# Reshaping an antibody Fv against an ACB domain-containing protein

The starting design is an antibody Fv that sits across a helical face of its target, an ACB domain-containing protein, and reaches an adjoining loop. All structures and binding outcomes here are computed predictions, untested by experiment.

Target: MVSAEFTAKADAVQNLTTKPSDDELLKLYGLYKQATVGDVNTDRPSAFDFKGKYKWDAWKALEGKSQEDAEAEYIEFASSLIEKYN

Starting design: VH: QVQLVQSGAEVKKPGSSVKVSCKASGYTFRDYIKHWVRQAPGQGLEWMGEIFLKFGAADYNQRFKGRVTITADESTSTAYMELSSLRSEDTAVYYCARTITYLVYAFAIWGQGTLVTVSS VL: DIVMTQTPLSLSVTPGQPASISCRSSQSLLDDDGDINLHWYLQKPGQSPQLLIYEMKYRHSGVPDRFSGSGSGTDFTLKISRVEAEDVGVYYCMQSSQSPYTFGQGTKLEIK

Antibody residues carry H: or L: for the heavy or light chain, and target residues have no prefix. Numbering is sequential along each chain.

In CDR-H2, H:Phe52 and H:Phe55 lie against the target's Phe50 and Tyr54. CDR-H3 gathers around Asp22, with H:Leu103 also touching Leu26, Lys51 and Tyr54. The light chain offers carboxylates to Lys19, Lys51 and Lys55. Each trial is compared with the parent, the best design up to that point.

## Trial 1: L:Tyr58Asp

L:Tyr58, in CDR-L2, rests against Lys19. Replacing it with aspartate is predicted to reduce affinity sharply, and the parent stays.

The variant cannot be placed reliably on the target. An acid beside a lysine looks attractive, but the ring's packing probably matters more here.

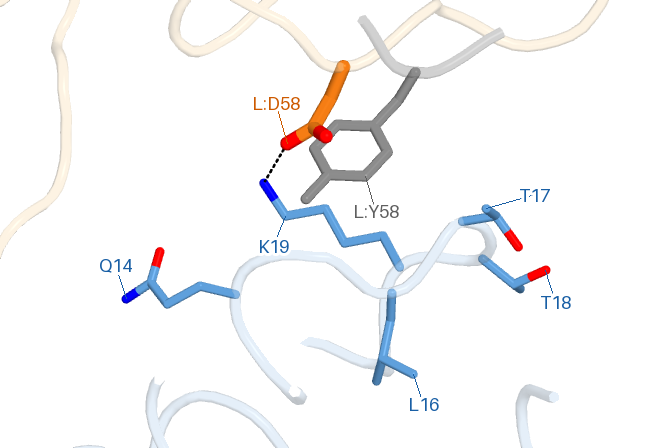
L:Tyr58Asp beside Thr17, Thr18 and Lys19, with the old side chain gray, the new one orange and target residues blue. Dashes in these pictures mark polar contacts in a single prediction; some don't hold up in repeat predictions, and the text doesn't count them.

## Trial 2: H:Thr101Ser, L:Asp31Thr, L:Glu55Lys, L:Tyr58Phe

H:Thr101 hydrogen-bonds to Asp22, L:Asp31 pairs with Lys51, and L:Glu55 and L:Tyr58 both engage Lys19. With these mutations the modelled complex seems more loosely bound, so none is kept.

The serine retains its hydrogen bond and the phenylalanine covers Thr17 through Lys19, but the salt bridges from L:Asp31 and L:Glu55 disappear. Those losses, with a positive charge replacing Lys19's partner, are the likeliest cause.

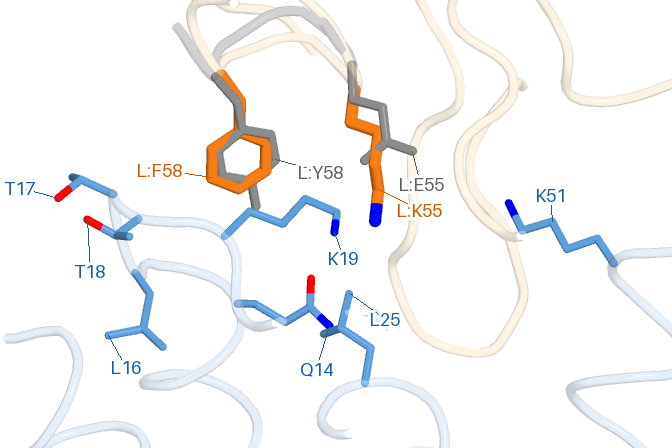
L:Tyr58Phe and L:Glu55Lys with Thr17, Thr18, Lys19 and Leu25.

## Trial 3: H:Lys54Phe, L:Tyr58Glu

H:Lys54, in CDR-H2, hydrogen-bonds to the target's Tyr54, while L:Tyr58 leans on Lys19. The double mutant is predicted to be a far worse binder than the parent and is dropped.

No dependable binding arrangement emerges. Again an acid replaces the light-chain ring, but losing the lysine's hydrogen bond may contribute too.

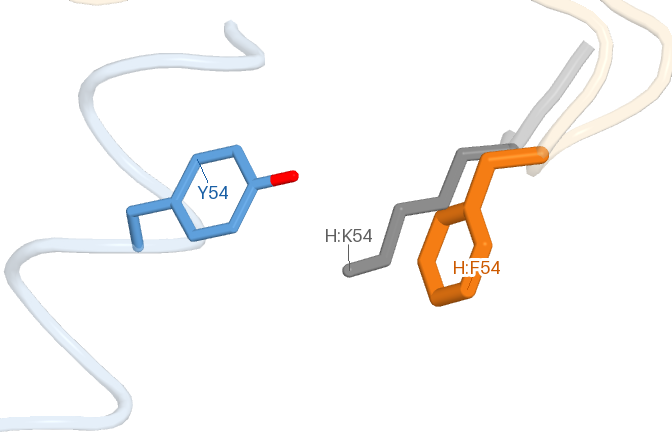
H:Lys54Phe near Tyr54, with the variant laid onto the parent's pose.

## Trial 4: H:Phe52Tyr, H:Thr101Ser, L:Lys57Arg

H:Phe52 contacts Phe50 and Tyr54, H:Thr101 bonds to Asp22, and L:Lys57 in CDR-L2 only grazes Gln14 and Leu16. With all three replaced, the Fv is expected to bind more tightly and becomes the parent.

The tyrosine adds a hydrogen bond to Tyr54, the arginine bonds to the backbone of Gln14 and Leu16, and the serine still holds Asp22. CDR-H3 gains backbone bonds to Asp22 and Lys51, although L:Asp35 loses its bridge to Lys51. The added hydrogen bonding plausibly explains the gain, but no single mutation can be credited.

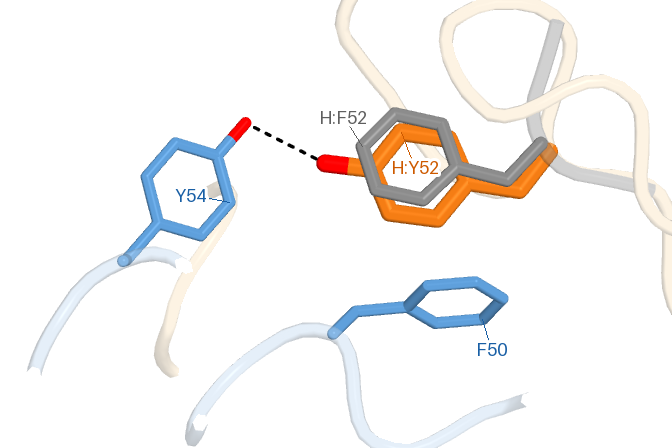
H:Phe52Tyr with Phe50 and Tyr54.

## Trial 5: L:Tyr58Phe, L:His60Tyr, L:Ser97Ala

L:Tyr58 now lies along Thr17, Thr18 and Lys19, whereas L:His60 and L:Ser97 make no lasting contact. Under these mutations, predicted binding is essentially unaffected, and the parent stands.

Phenylalanine covers the same residues and the other two remain unengaged, suggesting that the tyrosine hydroxyl is dispensable.

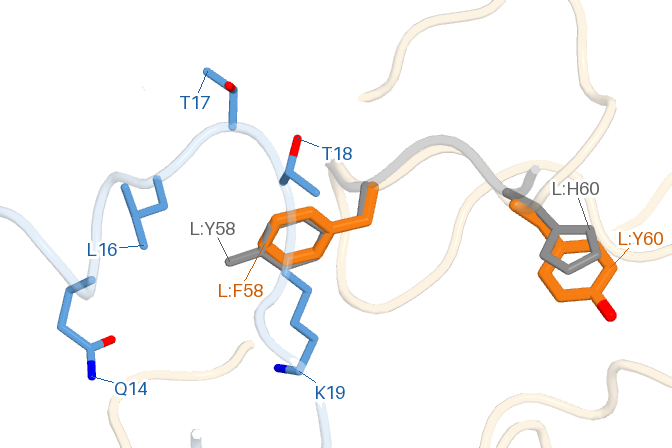
L:Tyr58Phe and L:His60Tyr with the target loop from Leu16 to Lys19.

## Trial 6: L:Asp33Ser

L:Asp33, in CDR-L1, forms a salt bridge with Lys55 and a backbone hydrogen bond to Gln14. Serine is computed to be roughly affinity-neutral and is not adopted.

The backbone bond survives and the hydroxyl bonds to Lys55, so a neutral polar partner apparently suffices.

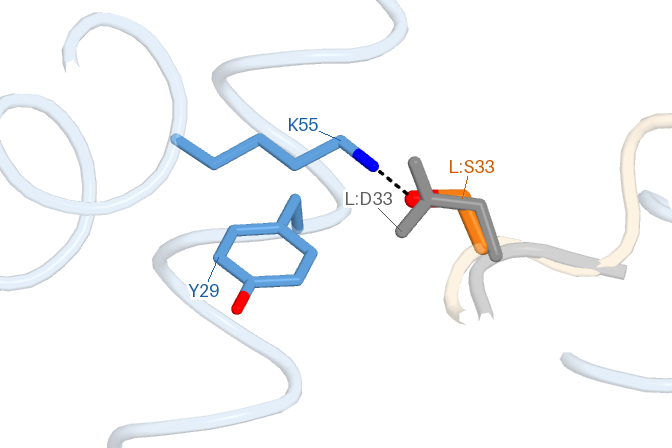
L:Asp33Ser with Tyr29 and Lys55.

## Trial 7: H:Tyr102Ala

H:Tyr102, in CDR-H3, touches Asp22, Leu26 and Tyr54 and hydrogen-bonds to Asp23. With alanine, the modelled complex seems more tightly bound, and the mutation is carried forward.

Alanine keeps the backbone bond to Asp22 and the contact with Tyr54, while neighboring H:Leu103 now reaches Leu25. Removing the ring may let the leucine seat better, outweighing the contacts lost.

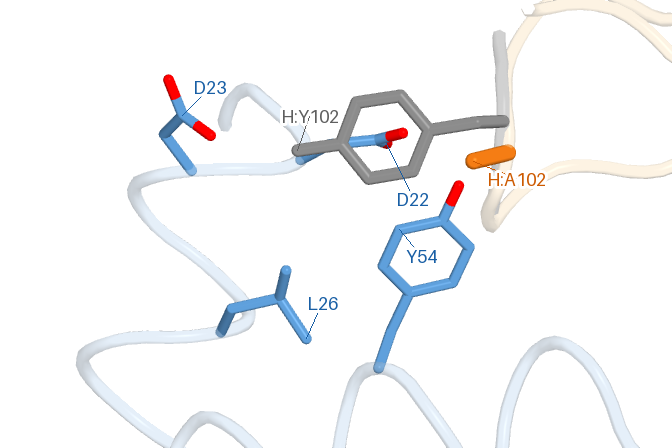
H:Tyr102Ala with Asp22, Asp23, Leu26 and Tyr54.

## Trial 8: L:Asn37Leu, L:Tyr58Phe

L:Asn37, in CDR-L1, just brushes Lys51, and L:Tyr58 covers Thr17 through Lys19. This variant is predicted to be a better binder than the parent and replaces it.

The contacts are unchanged and do not explain why. L:Tyr58Phe was part of a neutral combination in trial 5, which points tentatively to the leucine, though neither is tested alone.

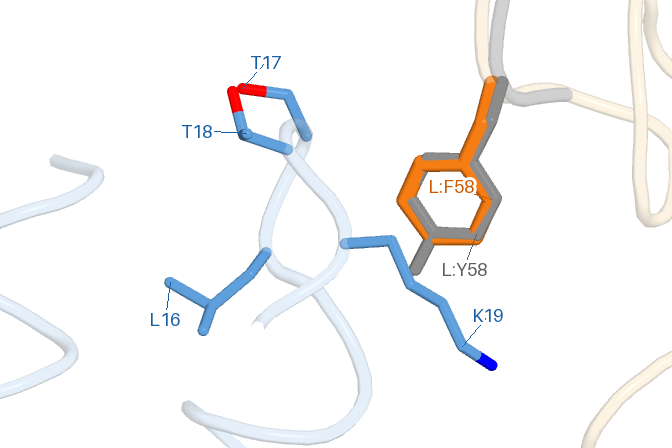
L:Tyr58Phe beside Leu16, Thr17, Thr18 and Lys19.

## Trial 9: H:Thr99Val, H:Phe107Leu, L:Asp35Asn, L:His60Tyr

Of these residues only L:Asp35 steadily engages the target, now through a salt bridge with Lys19. Once the mutations are made, the Fv is expected to bind more tightly, and all four are kept.

The asparagine hydrogen-bonds to Lys19, and L:Asp33 gains packing against Lys55. The other three still make no lasting contact. The heavy-chain pair might adjust the base of CDR-H3, but the contacts leave the cause open.

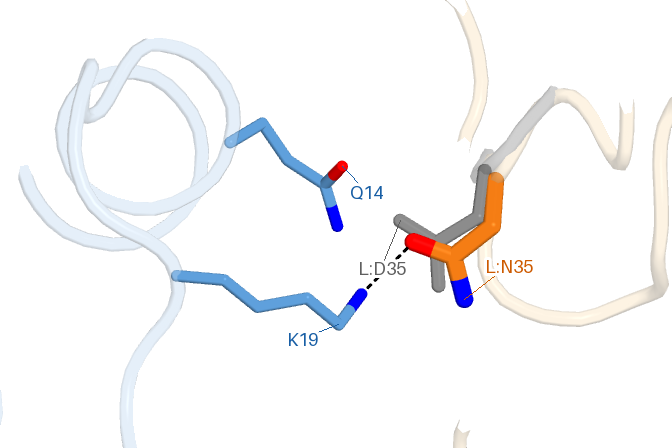
L:Asp35Asn with Gln14 and Lys19.

## Trial 10: H:Ala58Ile, H:Ile100Leu, L:Ser97Ala

These positions, in CDR-H2, CDR-H3 and CDR-L3, have no persistent target partner. Under the mutations, computed binding is about the same, so the parent remains.

The new side chains find no partner either, which probably explains the indifference.

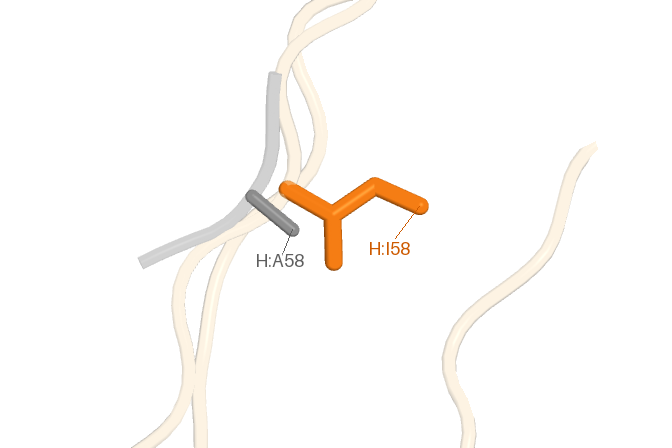
H:Ala58Ile, with no target residue near enough to draw.

## Trial 11: L:Asp32Glu, L:Ser97Ala

L:Asp32, in CDR-L1, scarcely reaches Lys55, and L:Ser97 is unengaged. The pair is predicted to be about affinity-neutral and is not retained.

The longer glutamate forms a salt bridge with Lys55, while alanine adds no contact. Desolvating and ordering two flexible charged side chains may cost what the bridge earns.

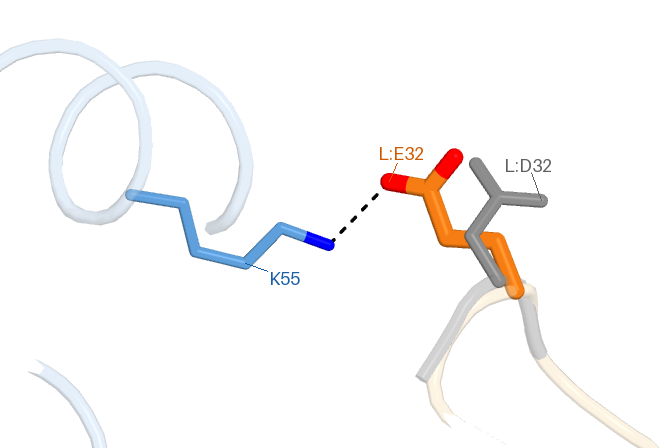
L:Asp32Glu with Lys55.

## Trial 12: H:Leu103Asp, L:Asp32Gly, L:Asn35Ser

H:Leu103 nestles among Asp22, Leu25, Leu26, Lys51 and Tyr54. L:Asp32 skims Lys55, and L:Asn35 bonds to Lys19. With these mutations the modelled complex seems far more loosely bound, and the parent stays.

The variant has no trustworthy placement. I suspect the aspartate most, since it would put a charge against two leucines and beside Asp22, but the CDR-L1 changes may share the blame.

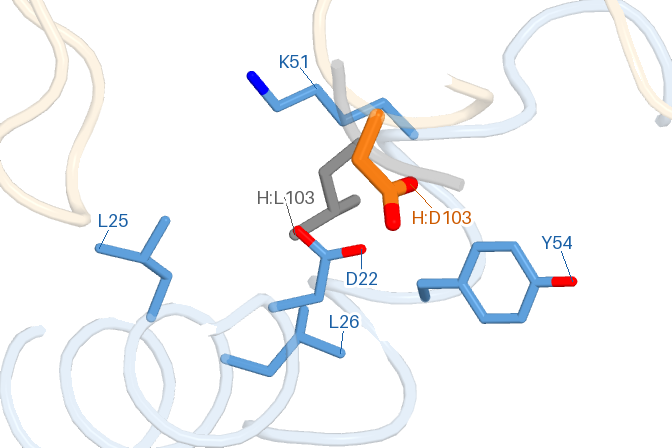
H:Leu103Asp with Asp22, Leu25, Leu26, Lys51 and Tyr54.

## Trial 13: H:Ala102His, H:Val104Glu, L:Arg57Thr

H:Ala102 contacts Asp22 and Tyr54, H:Val104 rests on Lys19, and L:Arg57 holds the backbone of Gln14 and Leu16. The variant is predicted to be a much worse binder than the parent and is discarded.

Histidine preserves the alanine's contacts. Glutamate pairs with Lys19 but comes close to Asp22, threonine lets go of the target, and L:Asp33 loses its bond to Gln14. Charge repulsion and the lost grip around Gln14 probably outweigh the new bridge.

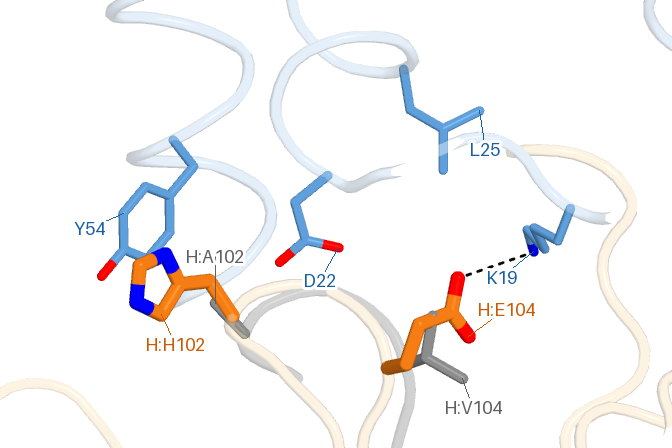
H:Ala102His and H:Val104Glu with Lys19, Asp22, Leu25 and Tyr54.

## Trial 14: L:Asp32Glu

L:Asp32, at the fringe of Lys55, now changes alone. With glutamate in place, the Fv is expected to bind much as before, and the parent is unchanged.

The salt bridge forms again, while L:Asp33 loses its packing against Lys55. The neighboring acids may simply be sharing one lysine.

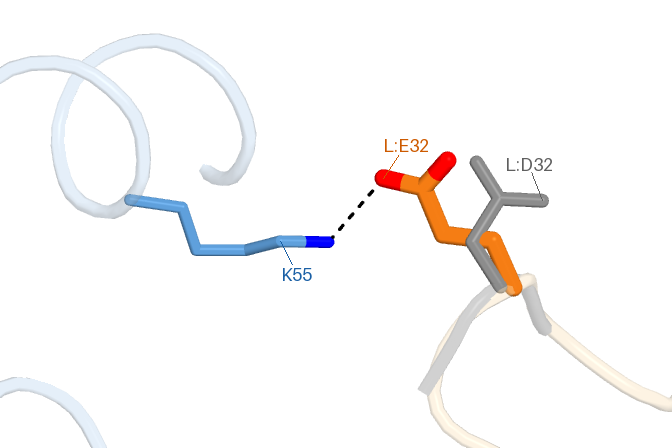
L:Asp32Glu beside Lys55.

## Trial 15: H:Tyr52Phe, H:Ala102Leu, L:Asp33Arg, L:Leu37Ser

H:Tyr52 hydrogen-bonds to Tyr54, which H:Ala102 also touches. L:Asp33 pairs with Lys55, and L:Leu37 grazes Lys51. Under these mutations, predicted binding is far worse, and none is kept.

The bond from H:Tyr52 goes, and arginine trades Lys55 for Tyr29 and Tyr32. The new leucine and serine keep their predecessors' contacts, but H:Leu103 loses its backbone bond to Asp22 and its packing against Lys51. Charge reversal and a disturbed CDR-H3 are both plausible causes.

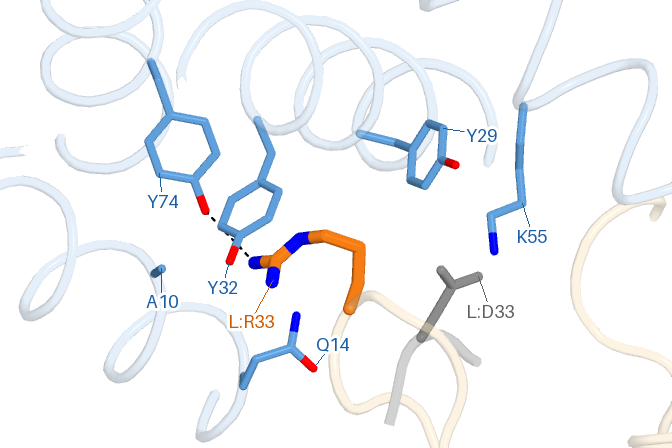
L:Asp33Arg with Gln14, Tyr29, Tyr32 and Lys55.

## The resulting design

The best design comes from trial 9 and is predicted to bind far better than the start, with a confidently modelled interface. It carries H:Phe52Tyr, H:Thr99Val, H:Thr101Ser, H:Tyr102Ala, H:Phe107Leu, L:Asp35Asn, L:Asn37Leu, L:Lys57Arg, L:Tyr58Phe and L:His60Tyr.

Final design: VH: QVQLVQSGAEVKKPGSSVKVSCKASGYTFRDYIKHWVRQAPGQGLEWMGEIYLKFGAADYNQRFKGRVTITADESTSTAYMELSSLRSEDTAVYYCARVISALVYALAIWGQGTLVTVSS VL: DIVMTQTPLSLSVTPGQPASISCRSSQSLLDDDGNILLHWYLQKPGQSPQLLIYEMRFRYSGVPDRFSGSGSGTDFTLKISRVEAEDVGVYYCMQSSQSPYTFGQGTKLEIK

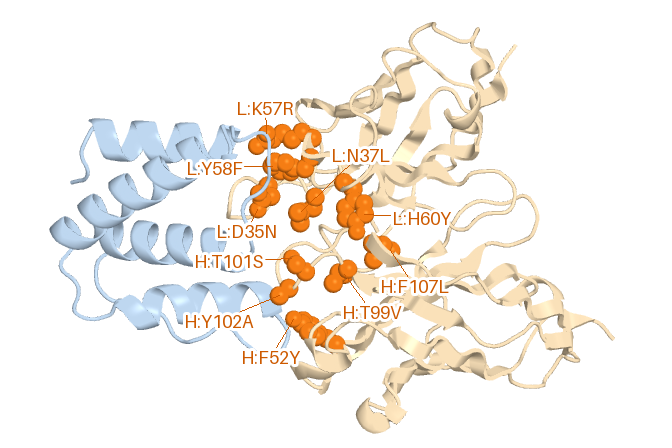
The whole complex, with the target pale blue, the Fv pale orange and side chains that differ from the start as orange spheres.

## What this target wants

The predictions favor hydrophobic H:Leu103 seated against Leu25, Leu26 and Tyr54, with a small neighbor at H:102 and a hydroxyl at H:101 for Asp22. Aromatics at H:52 and H:55 cover Phe50, with H:Tyr52 also bonding to Tyr54.

Along Gln14 to Lys19, the favored design uses L:Arg57 to reach the backbone and an aromatic ring at L:58, while L:Glu55, L:Asn35 and H:Val104 surround Lys19. Lys55 accepts either aspartate or serine at L:33, and an additional salt bridge brings no predicted benefit.

The predictions argue against an acid at L:58. From combined mutations only, they also disfavor acids at H:103 or H:104, near Asp22, and positive charges at L:33 or L:55, where the target presents lysines.